A nanobody against lipoprotein LpqN

The starting design is a 113-residue nanobody that sits across a helix and neighbouring strands of lipoprotein LpqN from Intrasporangiaceae. All structures and binding outcomes here are computed, not measured.

Target: MTAIAEYPSMLLPAAPPFRLEVPEGFIAHAAPHALAMVRRADGSRATTEHVTVTSELVQAGSSAQDLVSGLVAAHPTATVVEASVGGDATARAIVSRSVAGQQVHQSVAVHVMPTRYAGDVTTALTVVGTWPEHDEDAERTIRGVQDSLRVESLGADGAERHQPTSTTDQHH

Starting nanobody: QVQLQESGGGLVQPGGSLRLSCAASGTTSPIWLMGWYRQAPGKERELVASIFSNGVANYAESVEGRFTISRDNVKNTLYLQMNSLKPEDTAMYYCRDLVTNSWGQGTQVTVSS

Folding the sequences together gives this model.
Amino acid sequence: MTAIAEYPSMLLPAAPPFRLEVPEGFIAHAAPHALAMVRRADGSRATTEHVTVTSELVQAGSSAQDLVSGLVAAHPTATVVEASVGGDATARAIVSRSVAGQQVHQSVAVHVMPTRYAGDVTTALTVVGTWPEHDEDAERTIRGVQDSLRVESLGADGAERHQPTSTTDQHH
Amino acid sequence: QVQLQESGGGLVQPGGSLRLSCAASGTTSPIWLMGWYRQAPGKERELVASIFSNGVANYAESVEGRFTISRDNVKNTLYLQMNSLKPEDTAMYYCRDLVTNSWGQGTQVTVSS
Repeated sequence: MTAIAEYPSMLLPAAPPFRLEVPEGFIAHAAPHALAMVRRADGSRATTEHVTVTSELVQAGSSAQDLVSGLVAAHPTATVVEASVGGDATARAIVSRSVAGQQVHQSVAVHVMPTRYAGDVTTALTVVGTWPEHDEDAERTIRGVQDSLRVESLGADGAERHQPTSTTDQHH
Repeated sequence: QVQLQESGGGLVQPGGSLRLSCAASGTTSPIWLMGWYRQAPGKERELVASIFSNGVANYAESVEGRFTISRDNVKNTLYLQMNSLKPEDTAMYYCRDLVTNSWGQGTQVTVSS
């Protein structure tokens, strides 16, 4: 008896397509446990100045706020210095904590969006920007990369409109 | 639109305890992130502790182990239990909604022998 593993699938999901701007002097690449990492091309400041992107399927109805709160809980000595929300679908908290002996800010942002997979799930896309505390140039650069995130959306009414669902949907 | 009102400040001897409260009105949903700040005479306002609606809390190093932040999501009320108070804890204490950047009027805590 042979089992079949499929990619993409609910067991092995693909992230939604996204874009990030990569500043001069920076590169983007995949990394262990991240779909993308944006960091300096010369390898300097790799632990203290970067952006990472990850994706996961979560239970439908999960809020971006709860997801951010859970990510912050992993760093109990961190202090939260800023927070913002975009309805139920987007949330961000900026924390101050020590990484590799240096005090940094980390901006943890979660975006919740529809997924193509059947079931009671939705996609959470997490973007984390890291920069050294009190480094205004690094802060501006990393915030700029994080804020440049664009995710390809489904059709205007939320209906599936790309090749698998076709444009033959006659009532739009 | 969110209005915040602190209470529970007062005069206390070193080593004593106080419990601050902050009532939030103008919303029916739990506020996602709230915090206590303090401003001592001649100093800038500083974060003391913050807490998410799910109970995850964070503390400034200077108060960890002595202060406990908590909240009641049904009443939309924030608390700060302050134990082992020291003269350097003397300050005006403010409640803040970190999402809307709304502040309360403050409640004075004075620790004096």

Numbering runs sequentially along each chain, without an antibody scheme. In CDR1, binder Trp32 lies against target Gln65, Val68, Ala83, Val85, Ala91 and Arg92, and hydrogen-bonds to Ser69 and the Gln65 backbone. Binder Leu33 meets target Val80, and framework Leu47 meets target Thr79. In CDR2, Phe52 covers target Ser69, Val72 and Val80, Val56 touches target Ala73, and Asn58 hydrogen-bonds to the target's Ala78 backbone. Throughout, residues numbered 65 to 93 are the target's, and all others the binder's.

Step 1 changes leucine 98 to phenylalanine and threonine 100 to serine in CDR3. Leu98 only grazes target Val80 and Ala83, and Thr100 has no lasting contact. The predicted interaction is strengthened, and this variant becomes the reference, the best design so far and the base for further changes. Phe98 rests on Val80 and Val81, while binder Asn58 and Arg96 gain hydrogen bonds to the Pro76 and Val81 backbones, respectively. Ser100 stays free, so the ring covering the valines is the likelier cause.

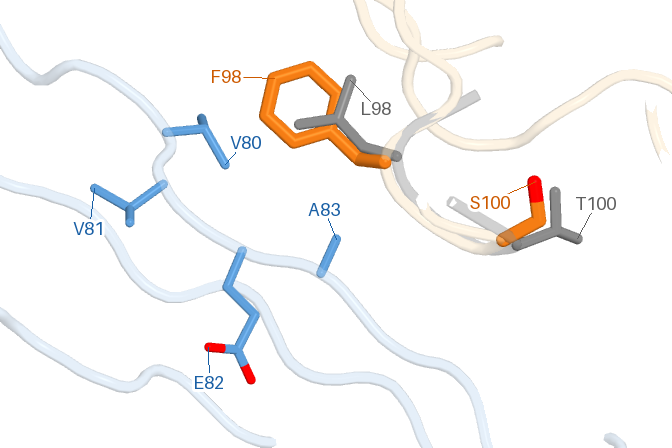
Leucine 98 to phenylalanine and threonine 100 to serine near target Val80 to Ala83, with old side chains gray, new ones orange and target residues blue. Each close-up shows one of several predicted models, with close polar atoms joined by dashes; a bond that most other predictions lack is treated as absent in the text.

Step 2 changes tryptophan 32 to tyrosine and asparagine 54 to threonine. Trp32 fills the patch around target Val68 and Val85, while Asn54 brushes Asp66 and Ser69. Predicted affinity is far lower than the reference's. Thr54 gains packing and a hydrogen bond to Ser69, but Tyr32 loses Val68, Ser69, Ala91 and Arg92. Its hydroxyl may suit this largely nonpolar patch poorly.

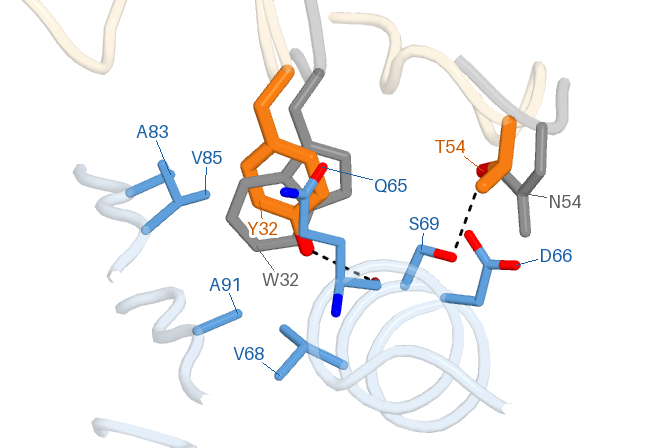
Tryptophan 32 to tyrosine and asparagine 54 to threonine, with target Gln65, Asp66, Ser69 and Val85.

Step 3 changes tryptophan 32 to valine, in that same patch, and arginine 96 to methionine, where Arg96 bonds to the target's Val81 backbone. Modelled engagement wanes sharply. No reliable placement emerges, plausibly because valine is too short to span the patch and methionine cannot donate arginine's hydrogen bond.

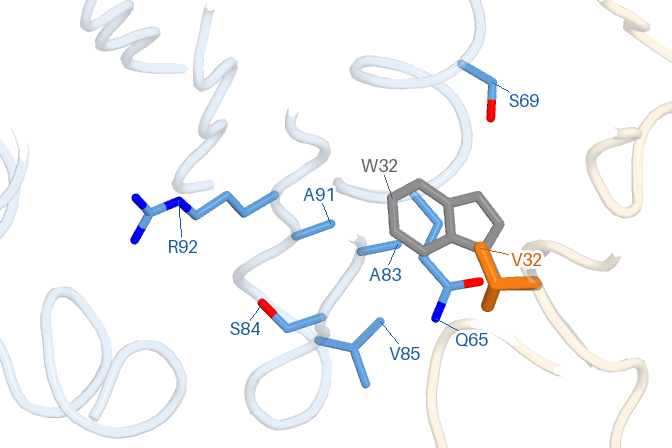
Tryptophan 32 to valine, overlaid on the reference pose, with target Gln65, Val85 and Ala91.

Step 4 changes leucine 33 to tyrosine and asparagine 54 to aspartate. Leu33 touches target Val80, and Asn54 skims Asp66 and Ser69. The variant is predicted to be a much weaker binder. Tyr33 reaches Ala83 and Asp54 bonds to Ser69, but the Trp32–Ser69 and Arg96–Val81 bonds disappear, and Phe98 leaves Val80. Repulsion between Asp54 and nearby target Asp66 may combine with crowding by tyrosine.

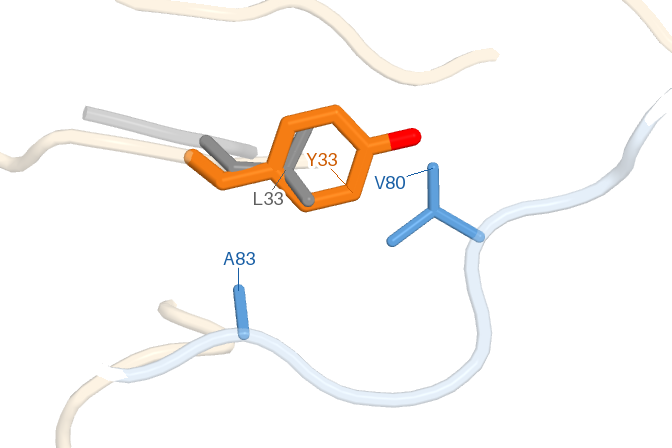
Leucine 33 to tyrosine beside target Val80 and Ala83.

Step 5 changes leucine 33 to arginine and phenylalanine 52 to glycine. Both old residues touch target Val80, and Phe52 also covers Ser69 and Val72. The expected grip is far looser, with no dependable pose. Removing a ring and placing a charge beside valine probably spoils the hydrophobic centre.

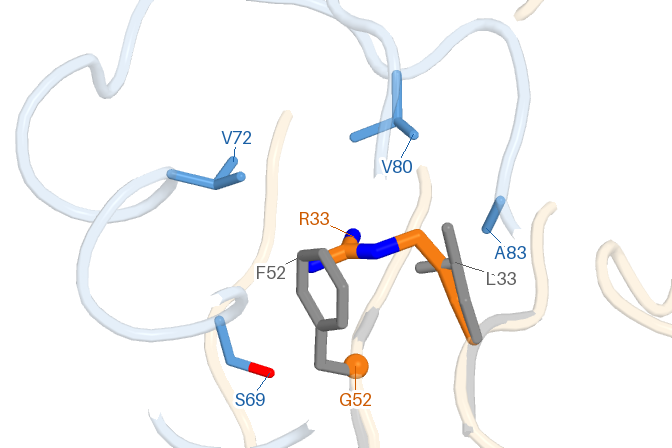
Leucine 33 to arginine and phenylalanine 52 to glycine, overlaid on the reference pose, with target Val72 and Val80.

Step 6 changes phenylalanine 52 to leucine and asparagine 58 to aspartate. Phe52 bridges target Val72 and Val80, and Asn58 bonds to the Pro76 and Ala78 backbone. The computed interaction is severely undermined, and the placement is uncertain. Leucine offers less surface and aspartate cannot donate to backbone carbonyls, so either could be responsible.

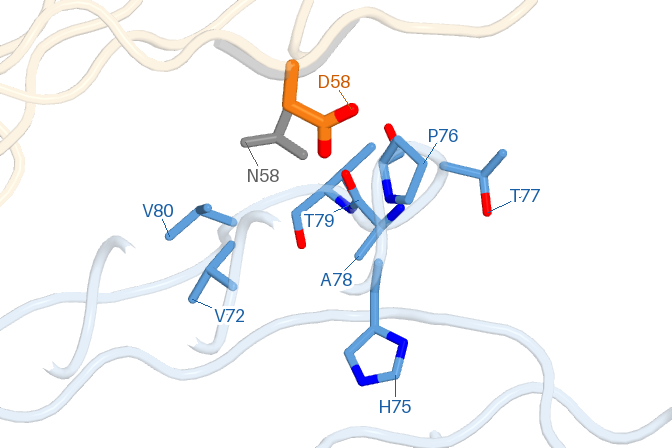
Asparagine 58 to aspartate, overlaid on the reference pose, with target Pro76 and Ala78.

Step 7 changes phenylalanine 52 to leucine and arginine 96 to serine, whose old contacts include target Val72 and the Val81 backbone, respectively. Predicted affinity falls far below the reference's. The binder finds no convincing position, perhaps because both shorter side chains fail to reach their partners.

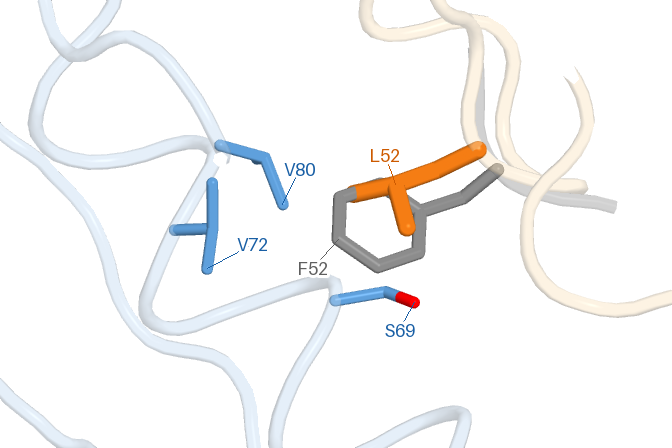
Phenylalanine 52 to leucine beside target Ser69, Val72 and Val80.

Step 8 changes phenylalanine 52 to valine and phenylalanine 98 to leucine. Both rings lie against target Val80. Modelled engagement drops steeply, leaving no trustworthy pose. The starting design docks with Leu98, which suggests that losing Phe52 contributes.

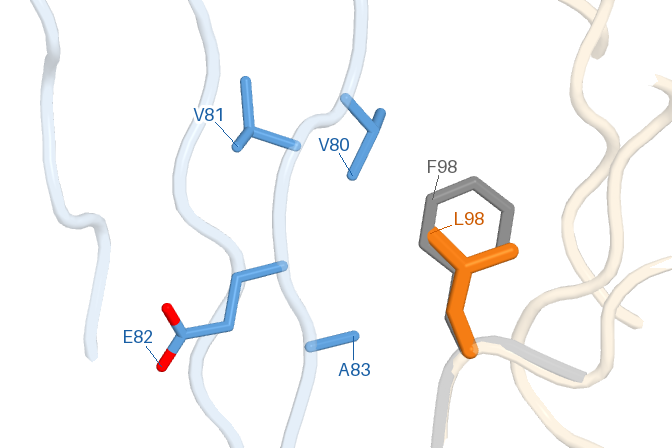
Phenylalanine 98 to leucine, overlaid on the reference pose, with target Val80 and Val81.

Step 9 changes tryptophan 32 to phenylalanine and valine 56 to isoleucine. Trp32 occupies the patch around target Val68, and Val56 touches Ala73. The variant is predicted to be a stronger binder and becomes the reference. Phe32 gives up tryptophan's hydrogen bonds and Arg92 contact but, unlike tyrosine, keeps Val68 and Ala91. Ile56 meets Ser69, binder Asn54 bonds to Asp66 and Ser69, and binder Val99 reaches Ala83. Meanwhile Phe52 leaves Val80 and Asn58 loses its Ala78 bond. Nonpolar fit at position 32 seems to matter more than hydrogen bonding, though neither change is tested alone.

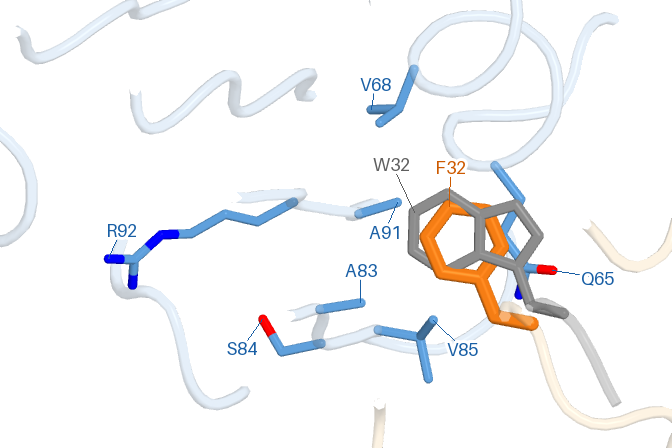
Tryptophan 32 to phenylalanine among target Gln65, Val68, Ala83, Val85 and Ala91.

Step 10 changes arginine 96 to glycine and phenylalanine 98 to threonine. Arg96 bonds to the target's Val81 backbone, and Phe98 covers Val80 and Val81. The binder is expected to grip far more loosely. Its position is unresolved, probably because CDR3 loses both holds on this strand.

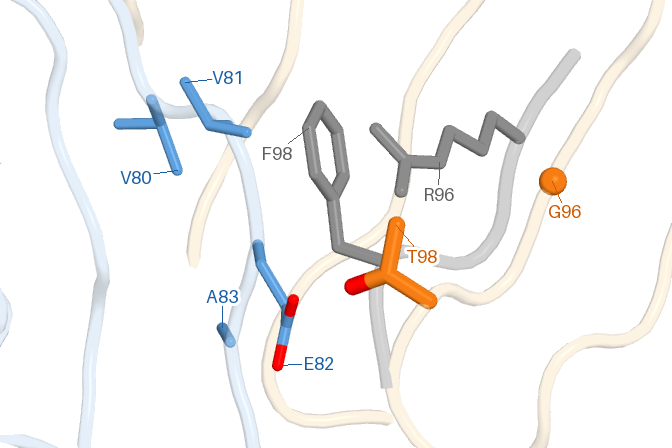
Arginine 96 to glycine and phenylalanine 98 to threonine beside target Val80 to Ala83.

Step 11 changes leucine 33 to lysine and phenylalanine 52 to leucine. Leu33 now touches target Val80 and Ala83, and Phe52 touches Ser69 and Val72. The predicted interaction is greatly weakened, with no settled pose. A charge on a nonpolar surface and thinner helix coverage are both plausible causes.

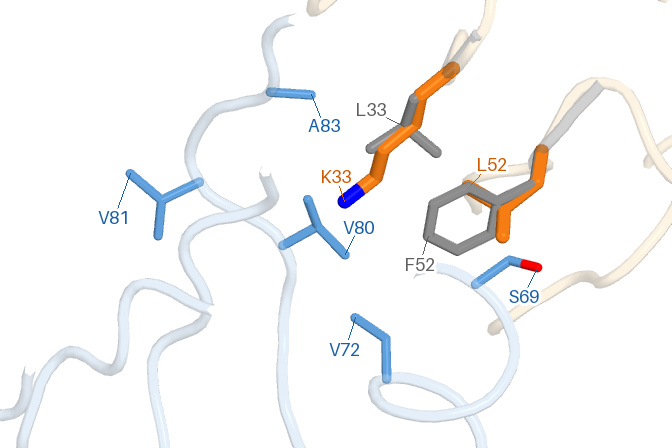
Leucine 33 to lysine and phenylalanine 52 to leucine, overlaid on the reference pose, with target Val72, Val80 and Ala83.

Step 12 changes isoleucine 56 to alanine and phenylalanine 98 to methionine. Ile56 rests on target Ser69, and Phe98 on Val80 and Val81. Computed affinity is much lower. Ala56 has no stable contact, Asn54 loses its Asp66 bond, and Met98 trades valine packing for a backbone-to-backbone bond with Ala83. Phe52 gains Val80 and Ala93, apparently too little to compensate.

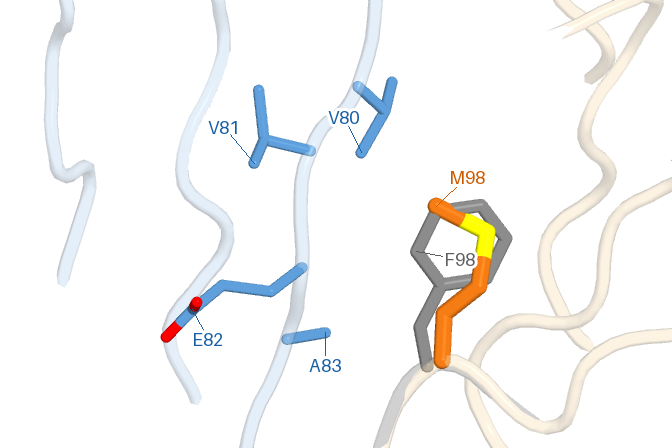
Phenylalanine 98 to methionine beside target Val80, Val81 and Ala83.

Step 13 changes asparagine 58 to tyrosine and phenylalanine 98 to isoleucine. Asn58 now only skims target Pro76 and Ala78, while Phe98 covers Val80 and Val81. Modelled engagement wanes markedly. Tyr58 lies against Val72 and Pro76 and bonds to the Val72 and Ala73 backbone, but Ile98 shifts to Glu82 and Arg96 loses its Val81 bond. The losses along the strand may outweigh tyrosine's gains.

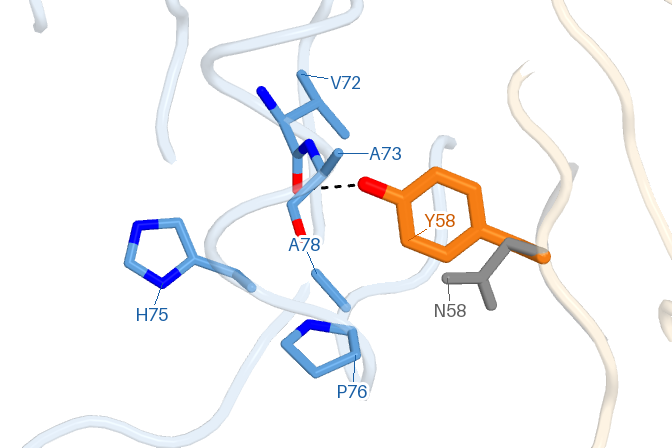
Asparagine 58 to tyrosine beside target Val72, Ala73 and Pro76.

Step 14 changes asparagine 54 to glutamine and phenylalanine 98 to serine. Asn54 bonds to target Asp66 and Ser69, and Phe98 sits on Val80 and Val81. The prediction is a far weaker binder. Gln54 keeps only Ser69 and Ser98 merely grazes Ala83, although Phe52 regains Val80. Losing the ring is a likely cost, perhaps compounded by the missing Asp66 bond.

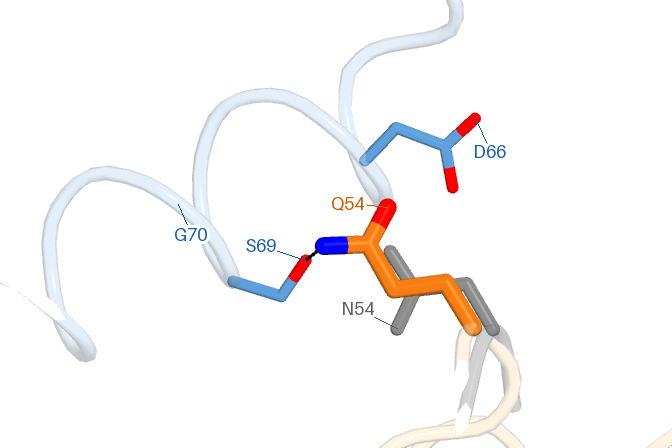
Asparagine 54 to glutamine beside target Asp66, Ser69 and Gly70.

Step 15 changes leucine 33 to methionine and phenylalanine 52 to leucine. Leu33 meets target Val80 and Ala83, and Phe52 meets Ser69 and Val72. The expected grip is much looser, and no clear pose emerges. Both replacements are nonpolar, so shape probably matters as well as hydrophobicity.

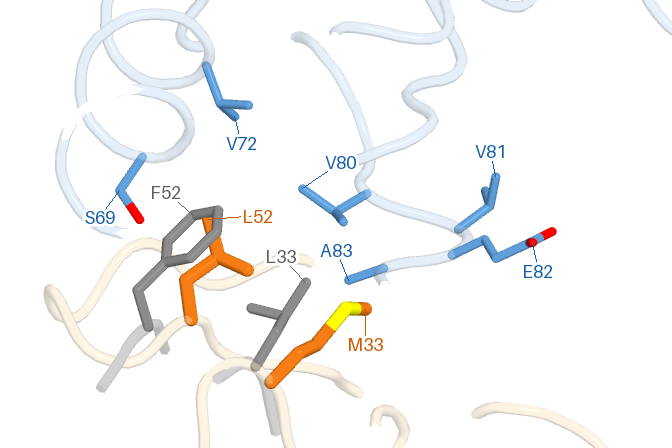
Leucine 33 to methionine and phenylalanine 52 to leucine, overlaid on the reference pose, with target Ser69, Val72 and Val80.

Step 16 changes methionine 34 to leucine and asparagine 58 to glutamine. Met34 has no lasting target contact, and Asn58 brushes Pro76 and Ala78. The predicted interaction is strengthened, and both changes are kept. Gln58 hydrogen-bonds to the His75 and Ala78 backbone, suggesting that its extra methylene brings the amide within reach. Leu34 makes no steady contact, though an indirect effect is possible.

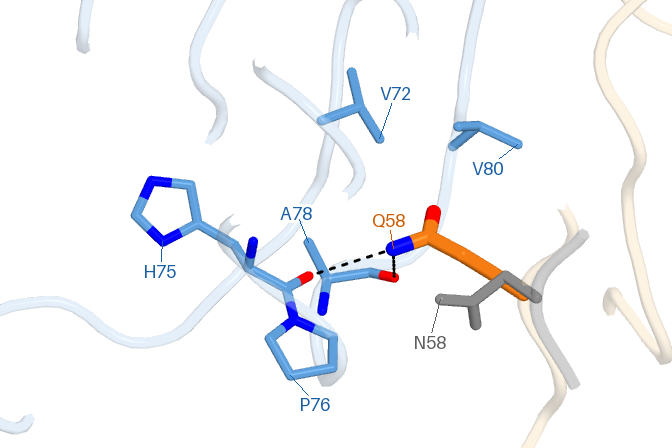
Asparagine 58 to glutamine beside target His75, Pro76 and Ala78.

The best design overall is that of step 16, carrying Phe32, Leu34, Ile56, Gln58, Phe98 and Ser100. It is predicted to bind far better than the start, with a confidently modelled interface.

Final nanobody: QVQLQESGGGLVQPGGSLRLSCAASGTTSPIFLLGWYRQAPGKERELVASIFSNGIAQYAESVEGRFTISRDNVKNTLYLQMNSLKPEDTAMYYCRDFVSNSWGQGTQVTVSS

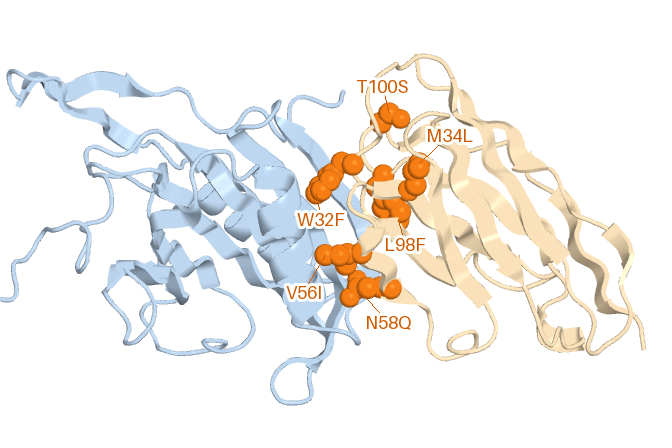
The final complex, with the target pale blue, the binder pale orange and side chains that differ from the start as orange spheres.

Against this target, the predictions favor three aromatic contacts: Phe32 in the patch around target Val68, Val85 and Ala91, Phe52 on the helix at Ser69 and Val72, and Phe98 on the strand at Val80 to Glu82. Binder Leu33, Leu47, Ile56 and Val99 add nonpolar packing. Around these, the predictions favor hydrogen-bond donors of suitable reach: Asn54 for target Asp66 and Ser69, Gln58 for the His75 and Ala78 backbone, and Arg96 for the Val81 backbone.

They disfavor variants with nonaromatic residues at 32, 52 or 98, tyrosine at 32, charge or extra bulk at 33, aspartate at 54 or 58, or no arginine at 96. Because every step pairs two changes, each preference is an inference, best supported for the repeatedly replaced rings at 52 and 98.